The target is a DUF4258 domain-containing protein from the TACK group.

Target sequence: MIIFTIHALERIKSRRISKDDVISCIENPDRTLKLNGMLRTVKREDNKVLVVICRKSNSDVIVITAYRSTKKRKYL

Starting antibody Fv, with heavy (HC) and light (LC) chains each numbered sequentially: VH: DVHLQESGPGLVKPSQSLSLTCYVTGYSITSGYDWTWIRQFPGNKLEWMGYISGGGVTEYNPSLKNRISITRDTSKNQFFLKLNSVTAEDTASYYCAAERLIYIGGFAYWGQGTTLTVSS VL: QIVLTQSPAIMSASPGEKVTLTCSASSTVDSSFLYWYQQKPGSSPKLWIYSASNLASGVPARFSGSGSGTSYSLTISSLEAEDGASYFCHQDVNDLGTFGGGTKLEIK

Folding the sequences together gives this model.
């Protein structure tokens, strides 16, 4: 199950990122890495990437934050 | 469920390249899995070789980086291993497998494996 | 690169015995990405334990996993004949997944 923290909901709302886009980036990413005890999932969009920071809790995924970036090479 | 099956030549001569195909059914290789090659040596030791992600991003074991290439054909739902300059030490059973880091994680789906012998 | 060491390479035990297999890491690994696989002769490995301590689907309750940091174990509380197999630990760190050398468990 994908779980959004209160802070994650606030961040995606303020950044105009939909929950559906975050879920798609988690479930069907272009790249996933484990970094600093968290997961970073990345999905290509036009000239940007959507980046989701989440963590694994058994079989659940907890969304910490999400943001867009033009720095494709940094994330892919 | 995802089904994976390996295909390859069985025998390769030293200094040549080995080429393997993984046939994937039940899921698109453009999905969020890491489409992975793993080999098992005589004596049972397993070695992670590398993957191609659903987004087409590759990562390789540093010990193989100068010899390995993983590619795909999304229209055929297949991904490929090429290993150059092989020696007898590359003799192994080769598996394709699918890994996902979210949810349960790990390699939940494996092919049956194909044995590849490097012999003069 | 993190080296996972499983010793001994071969272990023998009788049905009904408690068996503990060990996996030692050369440096701290994340238990959330520590896995165990069971492999029988002629078959591919099967995911057996995930996140160090959770049983994969269909794994009998006599199996358990534990550990953290550099030390992990798989325990069979009462060995059954069908448990004879090779067991591998696996960790995944920044796309540099490594496997332990495995322990072959033989039933007497």
């Amino acid at each position: 199950m994908i779980i959004f923290t209160i802070h994650a909901l606030e961040r995606i709302k303020s950044r105009r990122i939909s929950k559906d886009d975050v879920i798609s980036c988690i479930e069907n990413p272009d790249r996933t890495l484990k970094l600093n005890g968290m997961l970073r999932t990345v999905k290509r969009e036009d000239n940007k990437v959507l980046v989701v920071i989440c963590r694994k809790s058994n079989s659940d995924v907890i969304v910490i934050t999400a943001y867009r970036s033009t720095k494709k090479r940094k994330y892919l | 469920d995802v089904h994976l099956q390996e295909s390859g030549p069985g025998l390769v001569k030293p200094s040549q390249s080995l080429s393997l195909t993984c046939y994937v059914t039940g899921y698109s290789i453009t999905s969020g899995y890491d489409w992975t090659w793993i080999r098992q040596f005589p004596g049972n030791k397993l070695e992670w070789m590398g993957y191609i992600s659903g987004g087409g991003v590759t990562e390789y074991n540093p010990s193989l980086k100068n010899r390995i290439s993983i590619t795909r054909d999304t229209s055929k739902n297949q991904f490929f291993l090429k290993l150059n300059s092989v020696t007898a030490e590359d003799t192994a059973s080769y598996y394709c497998a699918a890994e996902r880091l979210i949810y349960i994680g790990g390699f939940a789906y494996w092919g049956q494996g194909t044995t590849l012998t490097v012999s003069s | 690169q993190i080296v996972l060491t499983q010793s001994p390479a071969i272990m023998s035990a009788s049905p009904g015995e408690k068996v503990t297999l060990t996996c030692s890491a050369s440096s701290t690994v994340d238990s959330s990405f520590l896995y165990w696989y069971q492999q029988k002769p002629g078959s591919s490995p099967k995911l057996w334990i995930y996140s160090a301590s959770n049983l994969a689907s269909g794994v009998p309750a006599r199996f358990s996993g534990s550990g953290s940091g550099t030390s992990y174990s798989l325990t069979i509380s009462s060995l059954e004949a069908e448990d004879g197999a090779s067991y591998f630990c696996h960790q995944d760190v920044n796309d540099l997944g490594t496997f332990g050398g495995g322990t072959k468990l033989e039933i007497k």

The structures and binding effects described here, however plausible, are computed predictions rather than measurements.

Q: What happens with HC L101F in CDR-H3 and LC D95N in CDR-L3?

A: The pair is predicted to be helpful and becomes the baseline. HC L101 rested against target T32 and L39, while the larger phenylalanine lies against T32 and K34. LC D95 gives up a salt bridge to target R31, but the asparagine hydrogen-bonds to the backbone of T32 and K34, makes another bond to K34 and touches L33. An amide can both donate and accept hydrogen bonds, which may suit this target strand, though either substitution could account for the gain.

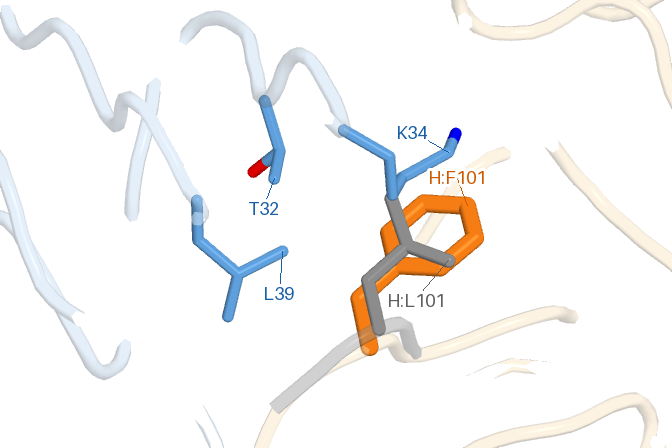
HC L101F near target T32, K34 and L39, with the old side chain gray, the new one orange and target residues blue. These views use one predicted model apiece and draw its polar contacts as dashes; a bond that most other predictions lack is treated as absent in the text.

Q: How about HC G55D in CDR-H2 with LC N54T in CDR-L2?

A: This is predicted to be very harmful, and no reliable binding pose emerges. In the baseline, the HC G55 backbone hydrogen-bonds to target D30 and R44, and LC N54 bonds to target N58. Aspartate may crowd that close approach and repel D30, while threonine may be too short to reach N58.

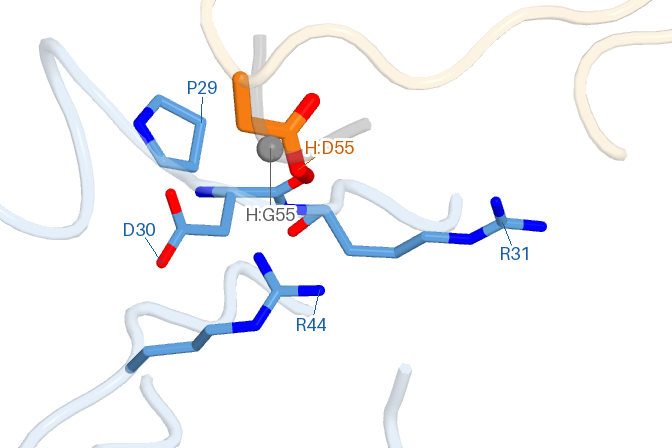
HC G55D with target P29, D30, R31 and R44.

Q: What do HC G105N in CDR-H3 and LC D30L in CDR-L1 do?

A: They are predicted to be harmless but no improvement, so the baseline stays. HC G105 only grazed target K56, and the asparagine now leans on it. LC position 30 trades a hydrogen bond to the target G37 backbone for packing against that residue. Hydrogen bonds to target K56 and N58 disappear elsewhere, so gains and losses may simply cancel.

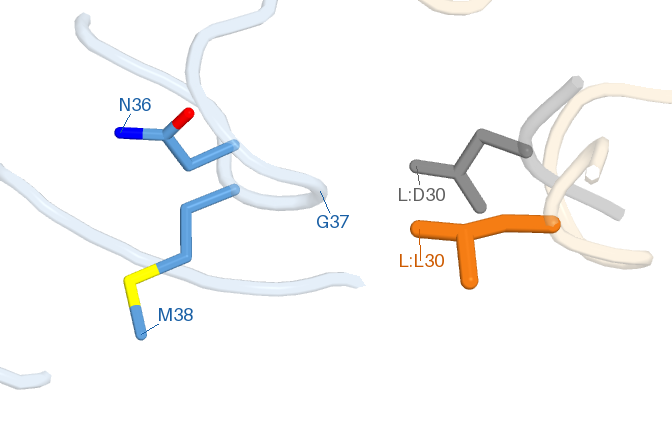
LC D30L beside target N36, G37 and M38.

Q: What if HC S31K in CDR-H1 joins HC G55D and LC F33Y in CDR-L1?

A: The prediction is strongly harmful, again without a dependable pose. HC S31 had only brushed target N28 and P29, whereas LC F33 nestled against target K34, L39 and K56. Both designs containing HC G55D lose the pose, which casts suspicion on replacing that glycine, although it is never changed alone.

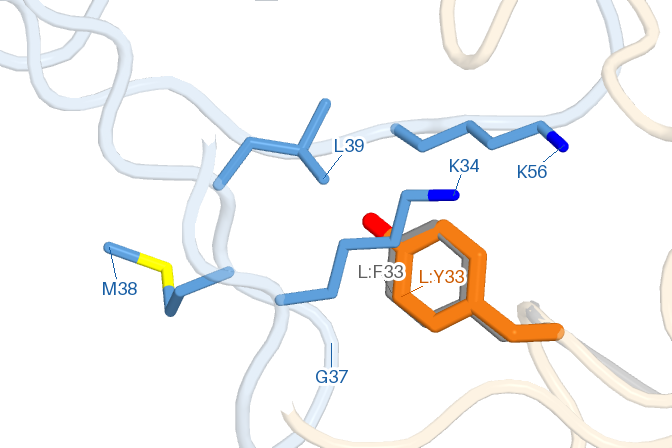
LC F33Y among target K34, G37, M38, L39 and K56.

Q: How does the binder respond to HC G32H, E59L and G105V, one in each heavy-chain CDR?

A: Together they are predicted to be very harmful. HC G32 had a backbone hydrogen bond to target N28, and the histidine bonds to both E27 and N28. However, leucine at HC 59 can only pack against target R31, where glutamate formed a salt bridge, and HC V105 finds no lasting contact. The pose shifts, and HC Y103 comes away from target M1 and I2. The new contacts elsewhere apparently cannot make up for these losses.

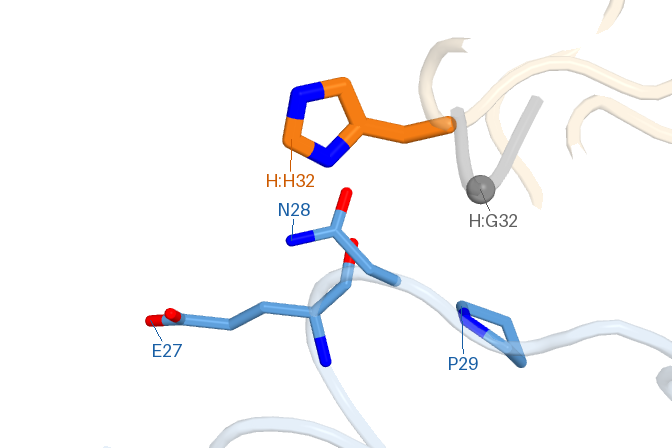
HC G32H next to target E27, N28 and P29.

Q: And HC G32H with HC Y103F in CDR-H3?

A: This too is predicted to be very harmful. The histidine keeps the backbone bond to target N28 and presses against E27 and N28. Phenylalanine at HC 103 still covers target M1, I2 and V61, but it lacks the hydroxyl that lets tyrosine hydrogen-bond to E27. That missing bond, the bulk at HC 32, or both may be responsible.

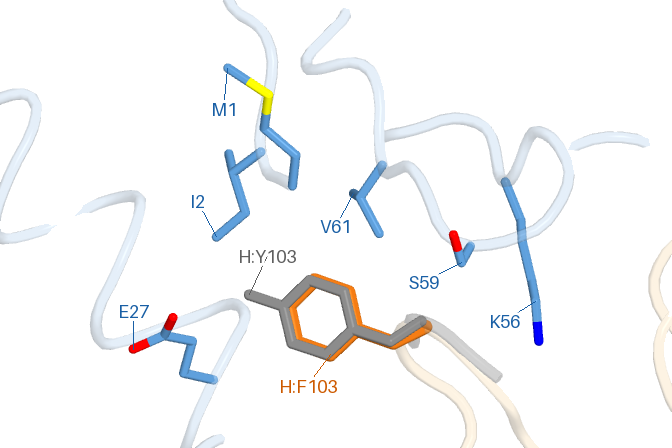
HC Y103F with target M1, I2, E27, K56, S59 and V61.

Q: What comes of HC R100Q and I104L, both in CDR-H3?

A: A strongly harmful effect is predicted. HC R100 hydrogen-bonded to the backbone of target E27, which the shorter glutamine hardly reaches. Leucine at HC 104 preserves the backbone bond to target K56, while neighboring HC Y103 loses touch with target I2. The lost arginine bond is the more visible cause, but altered branching at 104 could also disturb the loop.

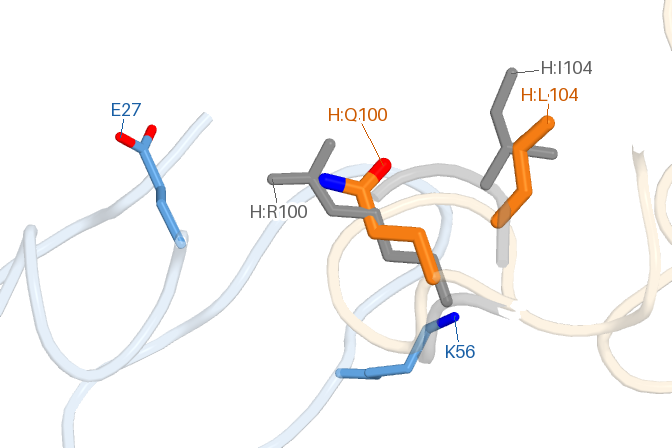
HC I104L and R100Q near target E27 and K56.

Q: Where do HC V57Y in CDR-H2 and LC F33D in CDR-L1 lead?

A: They are predicted to be helpful, and both join the baseline. HC V57 packed against target R31 and L76; tyrosine keeps those contacts, extends to D30 and hydrogen-bonds to R44. LC position 33 gives up its aromatic packing on target K34, L39 and K56 for a hydrogen bond to the G37 backbone. An acid plausibly suits this lysine-rich area. HC T58 also gains a backbone bond to target R31, although HC Y103 and I104 lose theirs to K56.

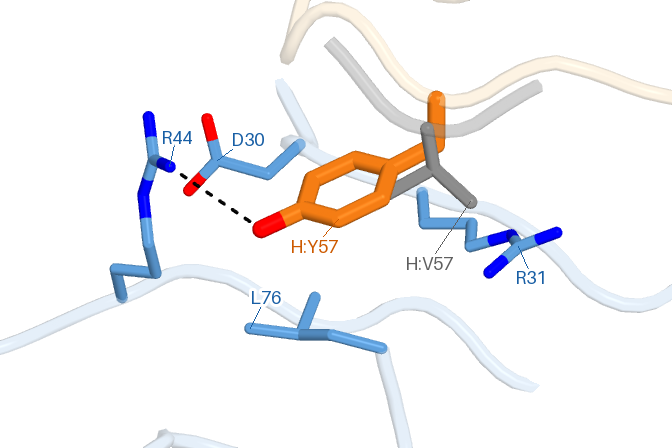
HC V57Y with target D30, R31, R44 and L76.

Q: What about HC E59L and Y103R, with LC N95D restoring the original aspartate?

A: The combination is predicted to be very harmful. HC L59 scarcely meets target R31, so that salt bridge is gone. HC R103 makes a backbone bond to target K56 but abandons the tyrosine's contacts with M1, I2 and E27. LC D95 keeps the bond to the target K34 backbone and loses the one to T32, perhaps because a carboxylate cannot donate a hydrogen bond.

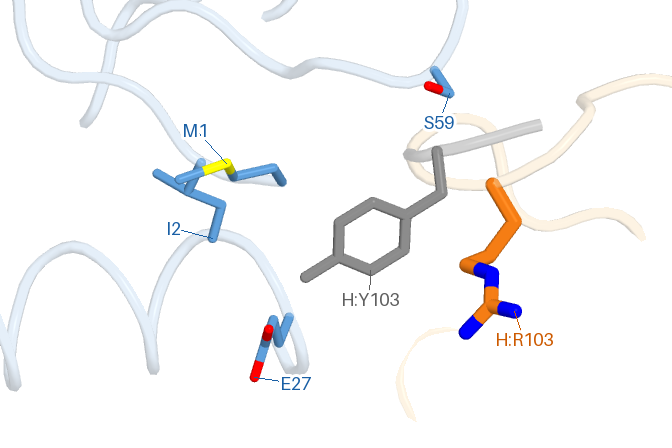
HC Y103R beside target M1, I2, E27 and S59.

Q: How do HC Y103R and LC N95D fare with HC E59 left in place?

A: They are still predicted to be very harmful, so the previous drop does not require HC E59L. This time HC R103 forms a salt bridge with target E27, but again leaves M1 and I2. LC D95 merely rests on target L33, without the asparagine's backbone bonds. One new charge pair seems a poor exchange for those contacts.

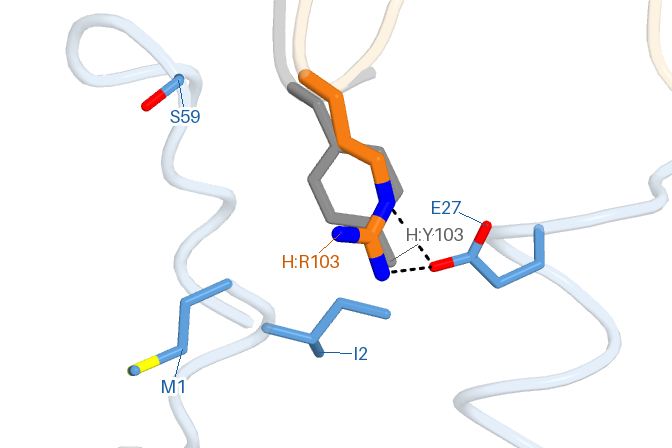
HC Y103R and target M1, I2, E27 and S59.

Q: What follows from HC Y57S, F101N and I102L, across CDR-H2 and CDR-H3?

A: The modelled effect is very harmful. Serine at HC 57 retains only the contact with target R31. HC F101 had covered target T32, K34 and L39, whereas the asparagine just skims I26. HC L102 touches target I26, E27 and V61 as isoleucine did. Replacing two rings with small polar groups therefore looks like the main cost.

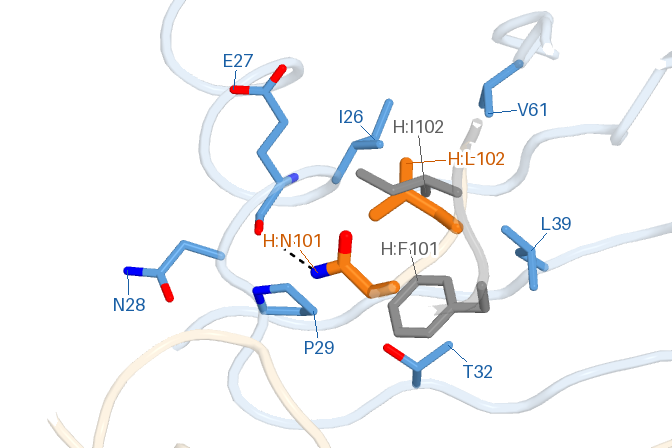
HC F101N and I102L with target I26, E27, N28, P29, T32, L39 and V61.

Q: What is the effect of HC G32F alongside LC D33H and Y35E in CDR-L1?

A: These are predicted to be strongly harmful. HC F32 keeps its backbone bond to target N28 and adds packing, yet HC G55 and T58 lose their bonds to target D30 and R31, suggesting that the ring displaces the nearby loop. LC H33 leans on target K34 instead of bonding to G37. LC Y35 hydrogen-bonded to target K56, but glutamate makes no stable contact despite its complementary charge.

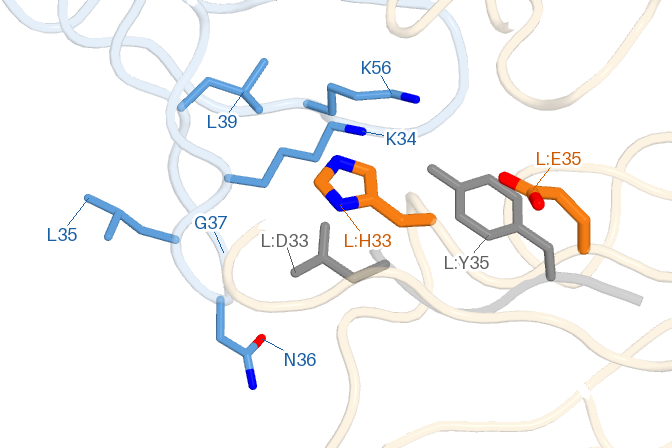
LC D33H and Y35E near target K34, L35, N36, G37, L39 and K56.

Q: Suppose HC Y57S is paired with HC Y103R?

A: A very harmful result is predicted. HC S57 touches target R31 and bonds to the L76 backbone, but loses the tyrosine's reach to D30 and R44. HC R103 again holds only a backbone bond to target K56. All three designs with this arginine lose the packing on target M1 and I2, which suggests that the patch prefers a ring.

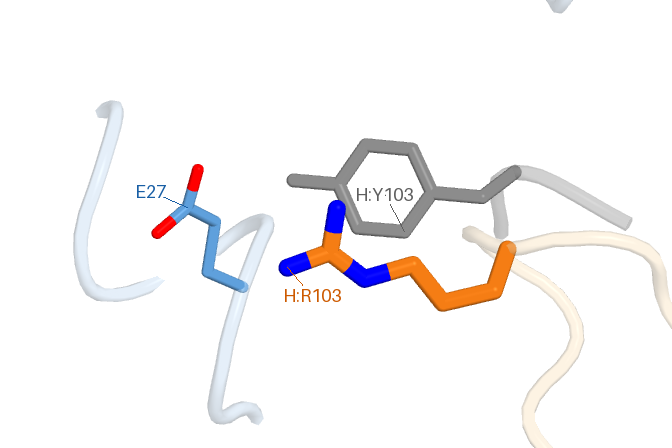
HC Y103R near target E27, with the old binder laid onto the new pose.

Q: What happens with HC Y57R and I102K?

A: This pair is predicted to be very harmful. HC R57 puts a positive charge beside target R31. HC K102 leaves the isoleucine's site on target I26, E27 and V61 and ends up against T32, close to the positive K34. The pose moves and the HC E59 salt bridge to target R31 breaks. Charge repulsion and lost hydrophobic packing are both likely contributors.

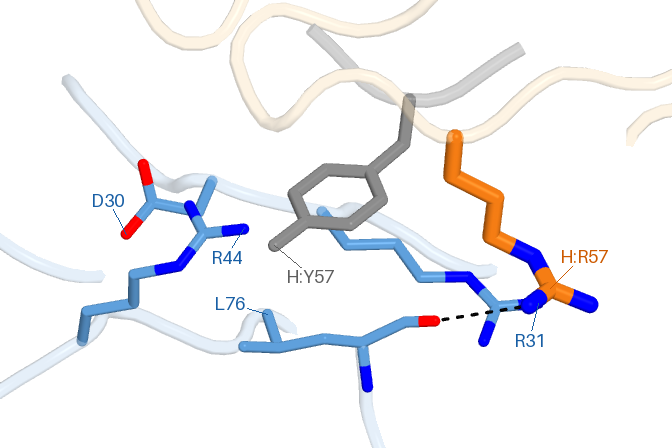
HC Y57R with target D30, R31, R44 and L76.

Q: How about HC S53A in CDR-H2 with LC S32Y and Y35D in CDR-L1?

A: The set is predicted to be harmful, though less severely. Alanine cannot make the hydrogen bond from HC S53 to the target D30 backbone. LC S32 had a backbone bond to target K56, and the tyrosine instead spreads over K56, S57 and N58, bonding to the N58 backbone. LC D35, like glutamate before it, fails to replace the bond from Y35 to target K56. HC Y57 also loses several contacts, so the added packing seems to be outweighed.

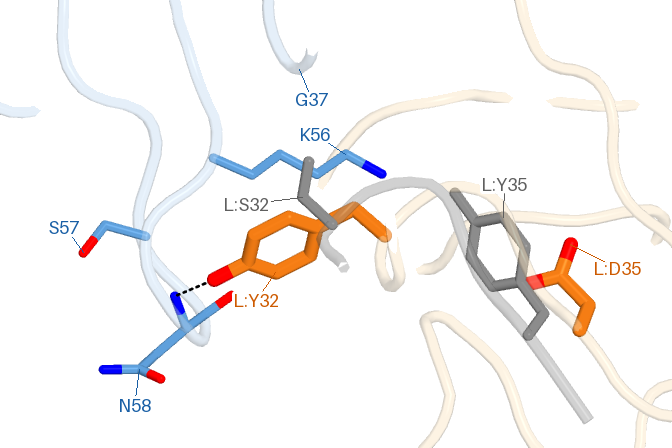
LC S32Y and Y35D beside target G37, K56, S57 and N58.

Q: What do HC G54H in CDR-H2 and LC V29L in CDR-L1 bring?

A: They are predicted to be very harmful. HC G54 made only faint contact with target D30, while the histidine packs on N28 and P29 and bonds to the P29 backbone. Meanwhile, HC G32, S53 and G55 all lose hydrogen bonds to target N28 or D30, as though the ring wedges the surfaces apart. LC position 29 goes from slight contact with target N36 to none that persists.

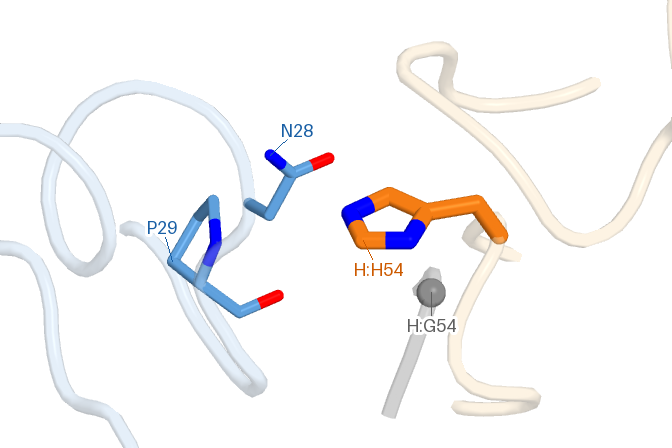
HC G54H with target N28 and P29.

Q: How does HC Y57L do together with LC S51V in CDR-L2 and LC D92S in CDR-L3?

A: The trio is predicted to be helpful and forms the new baseline. Leucine keeps the packing on target R31 and L76 but gives up D30 and R44. LC V51 settles against target N58, which serine hardly touched. LC S92 surrenders a salt bridge to target K34, though LC D33 now packs against that lysine. HC Y103 and I104 regain their backbone bonds to target K56. Better seating of CDR-H3 may explain the gain, but no single substitution can be credited.

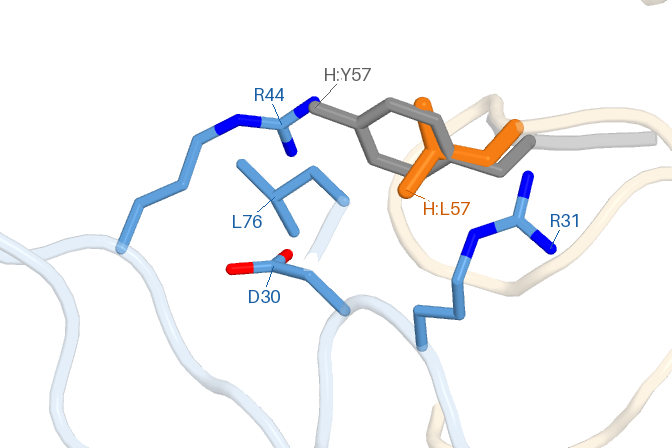
HC Y57L near target D30, R31, R44 and L76.

Q: What about HC Y103W with LC S92G?

A: The predicted outcome is very harmful. Tryptophan keeps the backbone bond to target K56 and touches E27, but loses the hydrogen bond to E27 and the packing on M1, I2 and V61. The larger ring may not fit there. LC position 92 has little contact with target K34 either way, although LC D33 loses its salt bridge to that lysine.

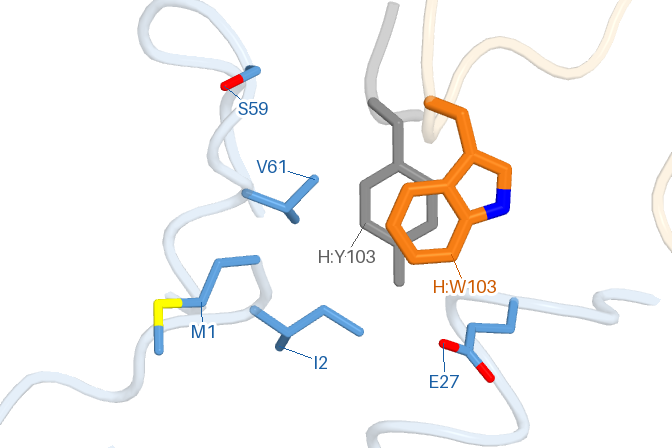
HC Y103W with target M1, I2, E27, S59 and V61.

The best design carries HC V57L and L101F with LC F33D, S51V, D92S and D95N. It is predicted to bind far better than the starting antibody, and its interface is modelled with confidence.

Final sequence: VH: DVHLQESGPGLVKPSQSLSLTCYVTGYSITSGYDWTWIRQFPGNKLEWMGYISGGGLTEYNPSLKNRISITRDTSKNQFFLKLNSVTAEDTASYYCAAERFIYIGGFAYWGQGTTLTVSS VL: QIVLTQSPAIMSASPGEKVTLTCSASSTVDSSDLYWYQQKPGSSPKLWIYVASNLASGVPARFSGSGSGTSYSLTISSLEAEDGASYFCHQSVNNLGTFGGGTKLEIK

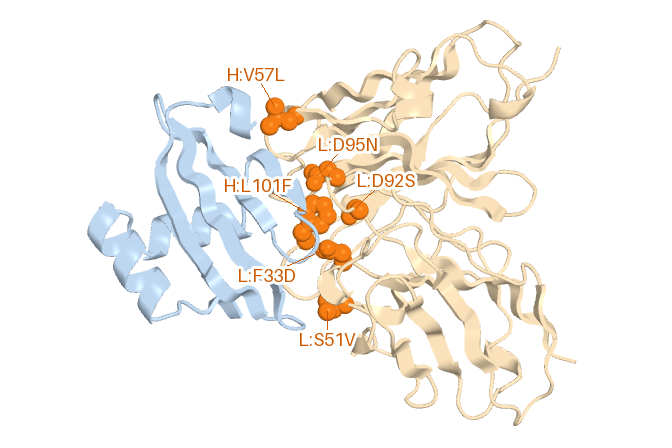
The whole final complex, with the target pale blue, the binder pale orange and side chains that differ from the start as orange spheres.

Because the substitutions came in groups, the preferences at each position are inferences. The predictions favor a CDR-H3 with hydrophobic bulk: HC F101 over target T32, K34 and L39, and HC I102 against I26 and V61. HC Y103 both covers target M1 and I2 and bonds to E27, a combination that phenylalanine, arginine and tryptophan do not reproduce. HC R100 supplies a bond to the target E27 backbone.

Along target N28 to R31, the predictions favor room for close hydrogen bonds, with glycines at HC 32, 54 and 55 and serine at HC 53. Target R31 pairs with acidic HC E59 and with an uncharged packing residue at HC 57, such as leucine or tyrosine. On the light chain, the favored residues are D33 beside target K34 and G37, Y35 reaching K56, V51 against N58, and N95 bonding to the backbone of T32 and K34.

The predictions argue against bulk at those three glycines, small polar replacements at HC 57 and 101, positive charges near target R31 and K34, and acids in place of LC Y35.